Researcher: This site on a DUF2218 domain-containing protein from Chloroflexota mixes hydrophobic side chains with both kinds of charge. How can a nanobody cover it without stranding those charges away from water?

The target is: METNVLTAEATVATANASKIMKWLCGHFKMKVPAEYNDVSGHVNFPFGVCTMTATDTALLIRVQAPDAESFERVKLVVSDHLERFGRKEALTVVWQN

The starting nanobody is: EVQLLESGGGLVQPGGSLRLSCAASGRSFSFLSIGWFRQAPGKGREFVATISSDGGSTYYGDSVKGRFTISRDNSKNTAYLQMNSLRAEDTAVYYCAADLVRLGSLRSPNYVDYWGQGTQVTVSS

This is the structural model for those sequences.
């Protein structure tokens, strides 16, 4: 039986999606494997994976993790950092399963 | 937002002991790797001790090994630094530090996500 992968998505409305994504991925790359360009990002945490797509109007985020504890952790790590980097725009992350 | 608050600093004679506490706000404490760093006047922040999020791994700087013990109590959202056999060279502001991103030890200030405000420890006759 295959272990279920827990996933969640968020759409963060911002005209600065690419800039914020690159700040996030650049920060994470100092600590964990990450790859990114102007339009997409991929971050491999020990407890899960985050992928991002930057459009002209939004940052689209998907996270996944192998178990409930790791899932809560990857969501917290991503939302906490995004909201800190996006504080001037008062950005918030709302996860959808 | 994670916030860290140190306490327990003060003035102590050489050979004495102090216990520092680092209280963390929020529900994230069990995910945090915790470290202690210290900064003497005119110097950079020096690694002192670190403990993994589950408490299973601890590491110490060479200058404090055998004298200091880091521990944590996840039920109280608090980490501790027990400092024994204190010396004048231990005089510094001690900072609690935390990292939410990595599972491993927190030995470098460059990996710190959250810093406390610091607590002064003074070892003097």

Modeller: All structures and binding effects here are computed, not measured. Numbering runs sequentially along each chain, not by an antibody scheme. Replaced residues are always the binder's, and the partners they touch are the target's. Each design modifies the incumbent, the best so far.

Researcher: What about Phe31 to Ile in CDR1, with Val101 to Leu and Arg102 to Met in CDR3?

Modeller: Phe31 lies against Glu69, Glu72, Arg73 and Leu76, Val101 against Phe28, Lys31 and Phe45, and Arg102 against Lys31 and Arg73. The combination is predicted to be very harmful. No reliable pose emerges to explain why.

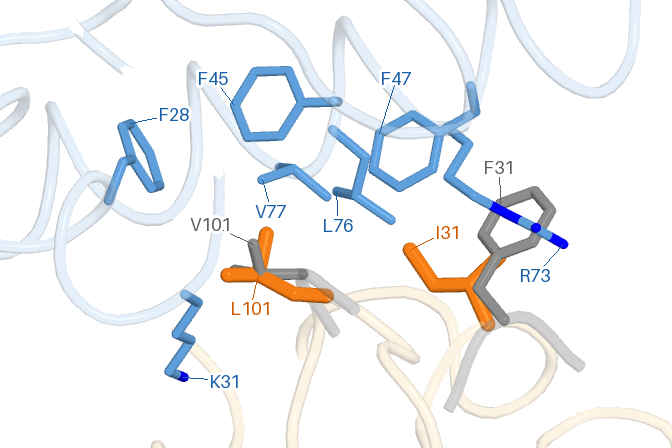
Val101 to Leu and Phe31 to Ile (old gray, new orange) near target Phe28, Phe45 and Arg73 (blue). These views use one predicted model apiece and draw its polar contacts as dashes; a bond that most other predictions lack is treated as absent in the text.

Researcher: And Ser53 to Asn in CDR2, with Val101 to Tyr?

Modeller: Ser53 grazes Arg73, while Val101 occupies the Phe28 and Phe45 patch. The pair is predicted to be harmless but no improvement, so the incumbent stays. Asn53 has no stable partner, and Tyr101 keeps valine's partners and adds His81, suggesting spare room there.

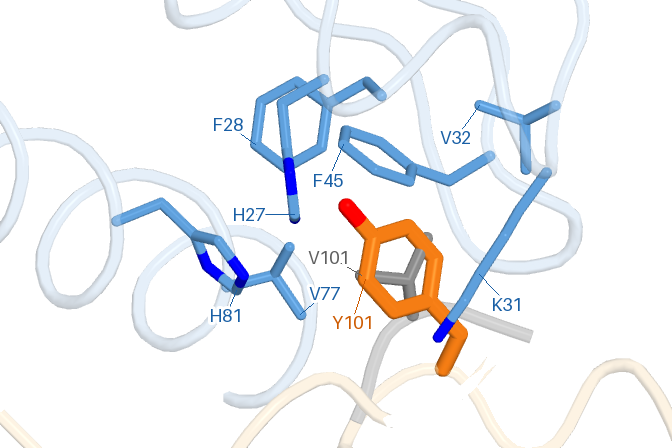
Val101 to Tyr beside target Phe28, Lys31, Phe45 and His81.

Researcher: Leu100 to Thr, Leu103 to Thr and Asn110 to Ser, all in CDR3?

Modeller: Leu100 covers Leu76 and Val77 and has a backbone hydrogen bond with Arg73. Leu103 meets Pro46, and Asn110 brushes Met30. This is computed to be unfavorable. All three new residues only skim the target, and the loop's lost backbone bonds with Arg73 may be responsible.

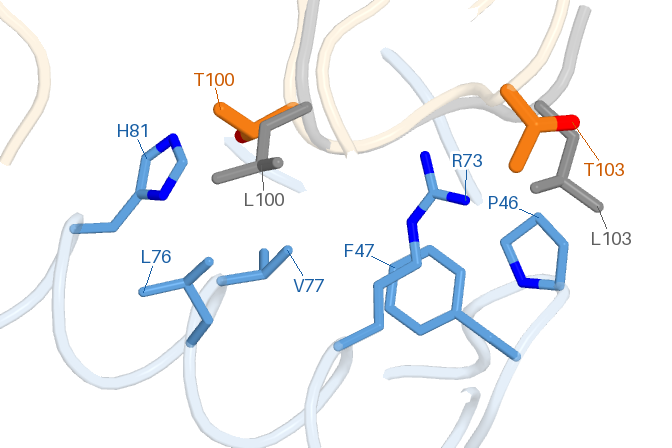
Leu100 and Leu103 to Thr near target Pro46, Arg73 and Val77.

Researcher: Phe31 to Ile, Asp99 to Leu and Leu100 to Ser?

Modeller: Phe31 and Leu100 rest on the helix carrying target Arg73, while Asp99 in CDR3 salt-bridges Lys31. The set is computed to be strongly unfavorable, with no dependable pose. Leucine cannot pair with a charge, which may contribute.

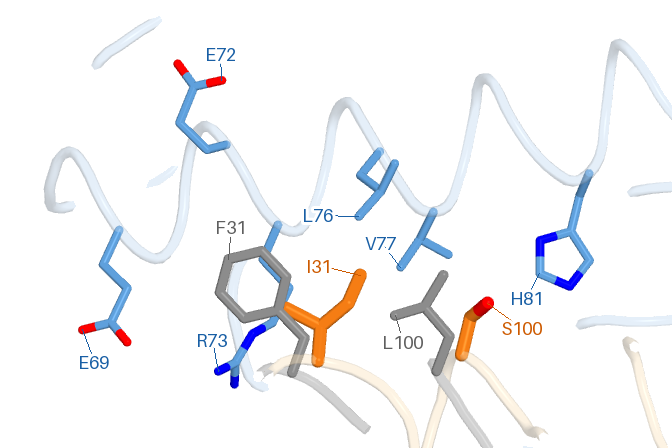
Phe31 to Ile and Leu100 to Ser along target Arg73, Leu76 and Val77.

Researcher: How about Arg102 to Glu with Tyr111 to Leu?

Modeller: Both CDR3 residues lean on Lys31. Replacing them is predicted to be helpful, making this the incumbent. Both positions still contact Lys31, and Leu111 adds Met30. An acid plausibly suits the nearby target Lys31 and Arg73 better than arginine, though neither replacement is isolated.

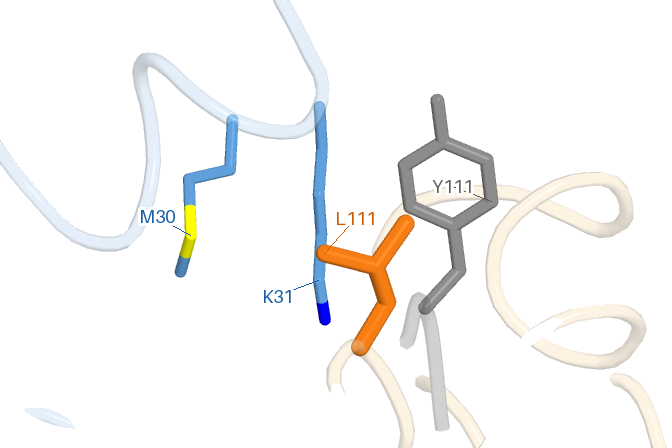
Tyr111 to Leu beside target Met30 and Lys31.

Researcher: Ser28 to Thr, Phe31 to Leu and Leu111 back to Tyr?

Modeller: Ser28 in CDR1 touches Leu76, Phe31 spans Glu69 to Leu76, and Leu111 meets Met30 and Lys31. These are predicted to be very harmful, and no pose is trustworthy. The starting design accommodates Tyr111, so suspicion leans toward CDR1.

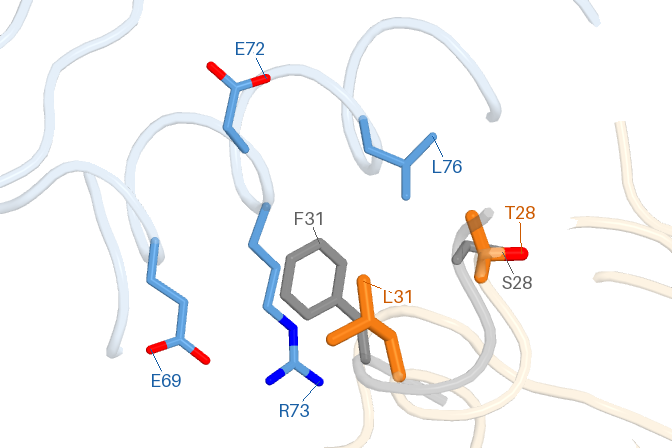
Phe31 to Leu and Ser28 to Thr near target Arg73 and Leu76.

Researcher: Phe31 to Leu with Glu102 to Trp?

Modeller: Phe31 lines the Arg73 helix, and Glu102 rests against Lys31. The result is computed to be unfavorable. Leu31 retains only Arg73 and Trp102 finds no lasting partner, so reduced coverage is a likely cause.

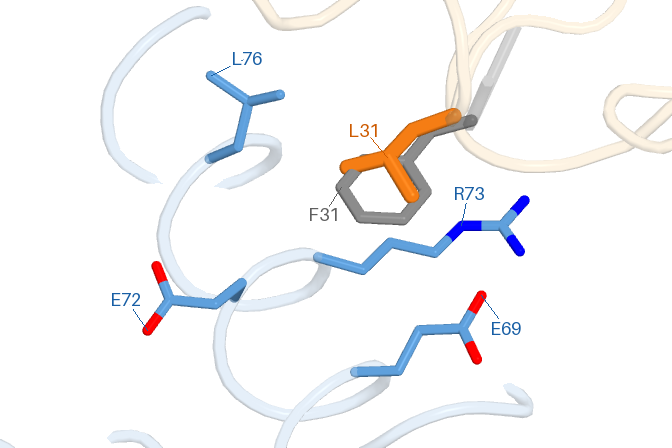
Phe31 to Leu against target Glu69, Glu72, Arg73 and Leu76.

Researcher: Phe31 to His, Asp99 to Glu and Asp113 to Leu?

Modeller: Phe31 sits on that helix, and both aspartates salt-bridge Lys31. Asp113, in CDR3, also hydrogen-bonds His27, His81 and, through backbone, Arg84. This is predicted to be severely harmful. No convincing pose remains, perhaps because leucine cannot sustain that polar network.

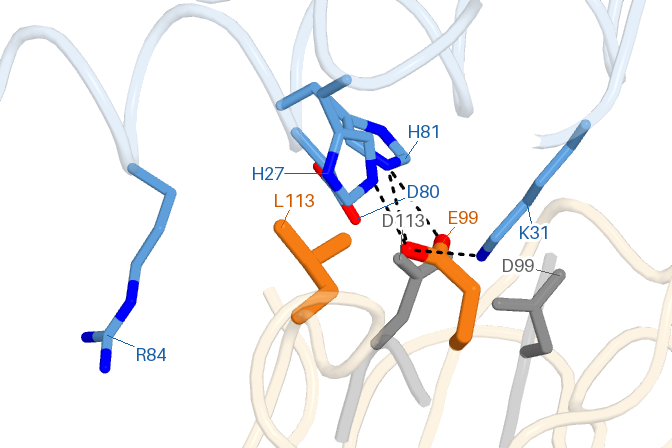
Asp113 to Leu and Asp99 to Glu near target His27, Lys31 and His81.

Researcher: What of Leu100 to Tyr, Val101 to Tyr and Tyr114 to Gln?

Modeller: Leu100 and Val101 cover hydrophobic surface around Val77 and Phe45. Tyr114, ending CDR3, hydrogen-bonds Asp80 and lies against Arg84. The trio is computed to be highly unfavorable, leaving placement uncertain. Tyr101 is tolerated earlier, which points toward the other replacements or crowding between neighboring tyrosines.

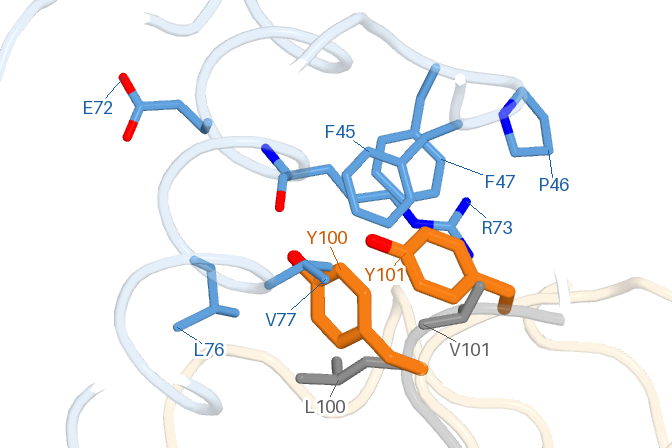
Val101 and Leu100 to Tyr, overlaid on the earlier pose, near target Phe45, Arg73 and Val77.

Researcher: Phe31 to Tyr with Asp113 to Thr?

Modeller: Phe31 reaches from Glu69 to Leu76, and Asp113 links His27, Lys31 and His81. The pair is predicted to be harmful. Tyr31 holds Arg73 and Leu76, while Thr113 makes just a hydrogen bond to Lys31. Losing the carboxylate's network probably matters.

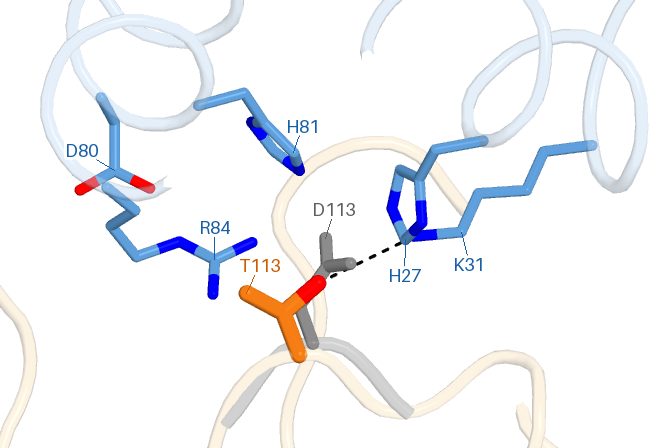
Asp113 to Thr among target His27, Lys31 and His81.

Researcher: Ser28 to Asn, Leu100 to Phe and Asp113 to Ser?

Modeller: Ser28 and Leu100 share Leu76, and Asp113 holds Lys31 and the histidines. Together these are computed to be very unfavorable, without a credible pose. The missing acid is again a suspect, as is bulk at binder position 100.

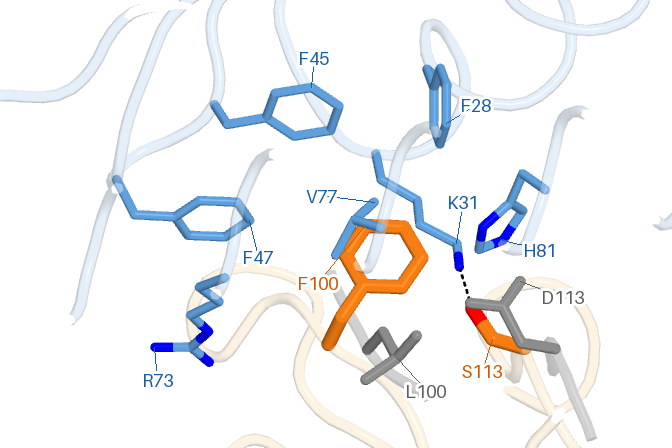
Leu100 to Phe and Asp113 to Ser near target Lys31, Val77 and His81.

Researcher: Leu111 to Asn, Asp113 to Phe and Tyr114 to Glu?

Modeller: Leu111 contacts Met30, Asp113 pairs with Lys31, and Tyr114 bonds to Asp80. The change is predicted to be greatly harmful. The pose is unresolved, but a lost salt bridge and an acid beside target Asp80 could both hurt.

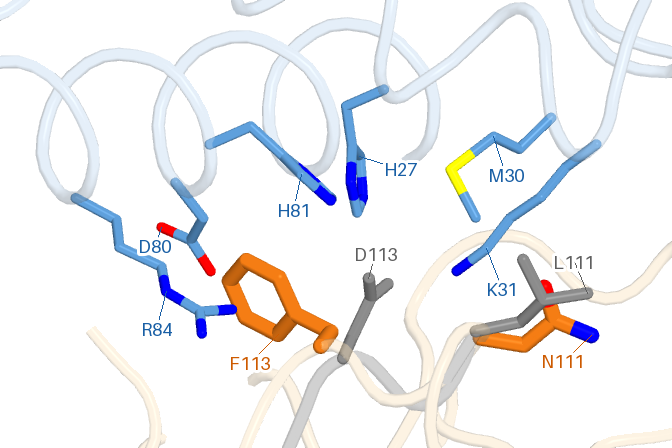
Asp113 to Phe and Leu111 to Asn near target Met30, Lys31 and His81.

Researcher: Phe31 to Tyr with Val101 to Ser?

Modeller: Phe31 covers the Arg73 helix, and Val101 meets Phe28, Lys31 and Phe45. This design is computed to be unfavorable. Tyr31 keeps Arg73 and Leu76, but Ser101 makes only glancing contacts and is probably too small and polar for the aromatic patch.

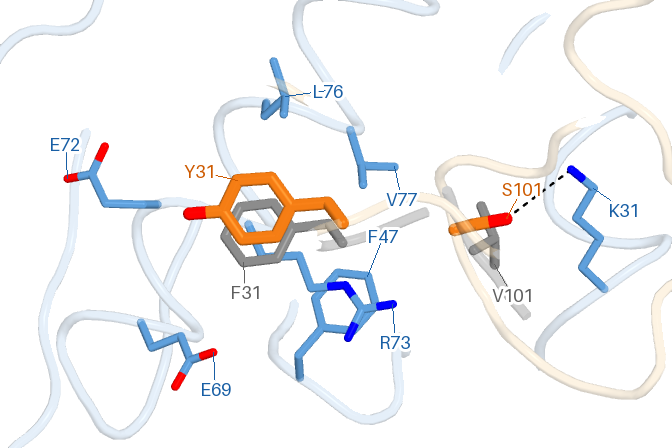
Val101 to Ser and Phe31 to Tyr near target Lys31, Phe47 and Arg73.

Researcher: Phe31 to Tyr, Leu100 to Ser and Tyr114 to Trp?

Modeller: Phe31 and Leu100 both touch Arg73 and Leu76, while Tyr114 meets Asp80 and Arg84. The combination is predicted to be helpful and becomes the incumbent. Tyr31 and Ser100 have backbone hydrogen bonds with Arg73, and Trp114 lies against Asp80 and His81. Binder Glu102 now salt-bridges Arg73, and Ser28 hydrogen-bonds Asp80. These gains may outweigh leucine's lost packing, though no single replacement can be credited.

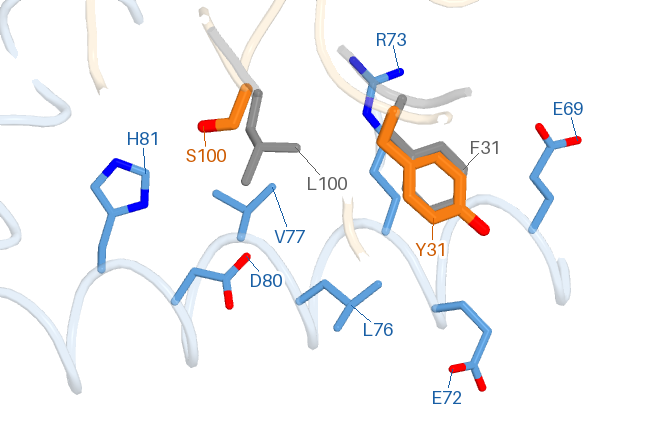
Phe31 to Tyr and Leu100 to Ser along target Arg73, Leu76 and Val77.

Researcher: Val101 to Ile, Leu103 to Ala and Asn110 to Gln?

Modeller: Val101 now contacts Lys31, Phe45 and Arg73, Leu103 grazes Lys31 and Pro46, and Asn110 brushes Met30. This is computed to be favorable, and all three carry forward. Ile101 regains Phe28 while Ala103 and Gln110 stay peripheral, so better filling of the patch is a plausible reason.

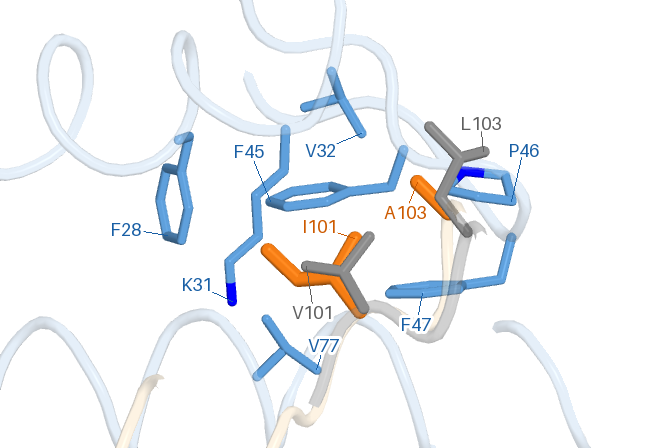
Val101 to Ile and Leu103 to Ala near target Phe28, Phe45 and Pro46.

Researcher: Ser28 to Thr with Trp114 back to Tyr?

Modeller: Ser28 hydrogen-bonds Asp80, and Trp114 covers Asp80 and His81. The pair is predicted to be harmful. Thr28 rests on Leu76 instead, while Tyr114 bonds to Asp80 and touches Arg84. Losing either serine's bond or the His81 packing could explain it.

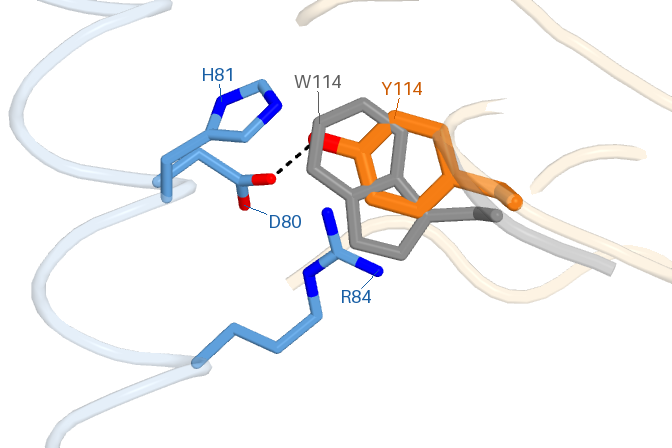
Trp114 to Tyr beside target Asp80, His81 and Arg84.

Researcher: Tyr31 to Arg, Ser100 to Gly and Glu102 to Phe?

Modeller: All three engage Arg73. Exchanging them is computed to be strongly unfavorable, and no clear pose results. Removing that arginine's acidic partner while adding positive charge nearby is probably costly.

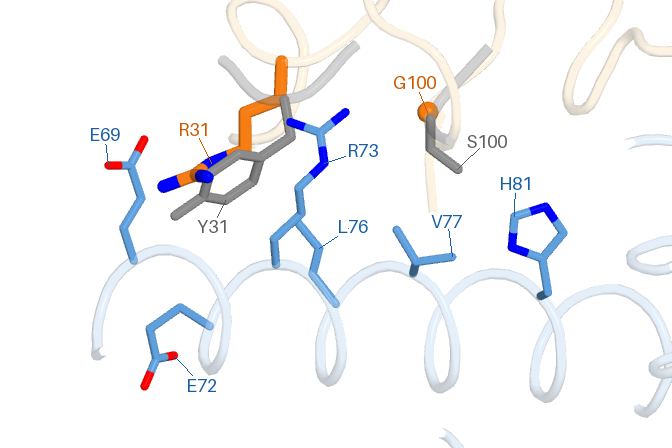
Tyr31 to Arg and Ser100 to Gly near target Arg73 and Leu76.

Researcher: Asp99 to Lys with Asp113 to Asn?

Modeller: Both aspartates pair with Lys31, and Asp113 also bonds to His27 and His81. This is predicted to be very harmful, with no reliable placement. Target Lys31 would lose both counter-charges and face another lysine, the likely cause.

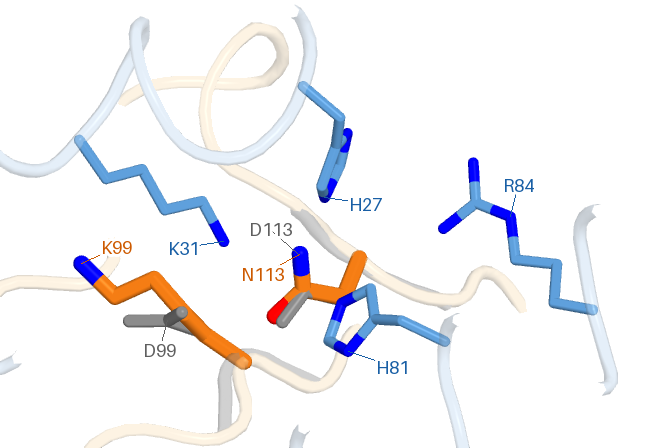
Asp113 to Asn and Asp99 to Lys, overlaid on the earlier pose, near target His27, Lys31 and His81.

Researcher: Which design is best overall?

Modeller: The one carrying Tyr31, Ser100, Ile101, Glu102, Ala103, Gln110, Leu111 and Trp114. It is computed to be far more favorable than the start, with moderate confidence in its interface.

Its sequence is: EVQLLESGGGLVQPGGSLRLSCAASGRSFSYLSIGWFRQAPGKGREFVATISSDGGSTYYGDSVKGRFTISRDNSKNTAYLQMNSLRAEDTAVYYCAADSIEAGSLRSPQLVDWWGQGTQVTVSS

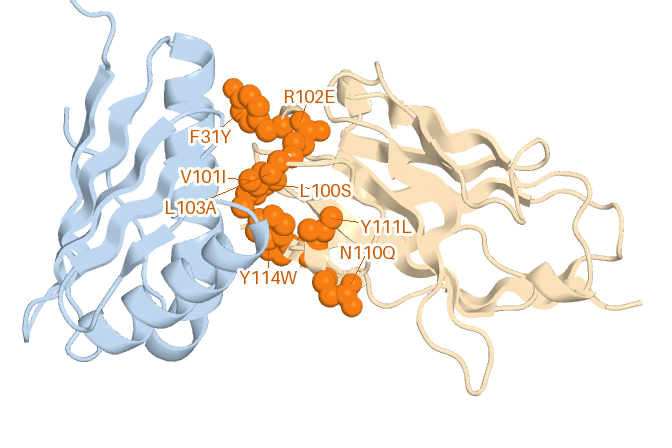
The final complex, with target pale blue, binder pale orange and replaced side chains as orange spheres.

Researcher: What does this target want from a binder?

Modeller: The predictions favor aspartates at binder positions 99 and 113 around target Lys31, the latter also reaching His27 and His81, and glutamate at 102 facing Arg73. They favor a hydrophobic residue such as isoleucine at 101 against Phe28 and Phe45, tyrosine or phenylalanine at 31 over Arg73 and Leu76, and tryptophan at 114 against Asp80 and His81. Binder Ser28 and Ser100 add hydrogen bonds, and framework Glu1 pairs with target Arg87.

They disfavor removing those aspartates, placing an aliphatic or basic residue at 31, a small polar one at 101, or an aromatic one at 100. Since every design combines replacements, these preferences remain inferences.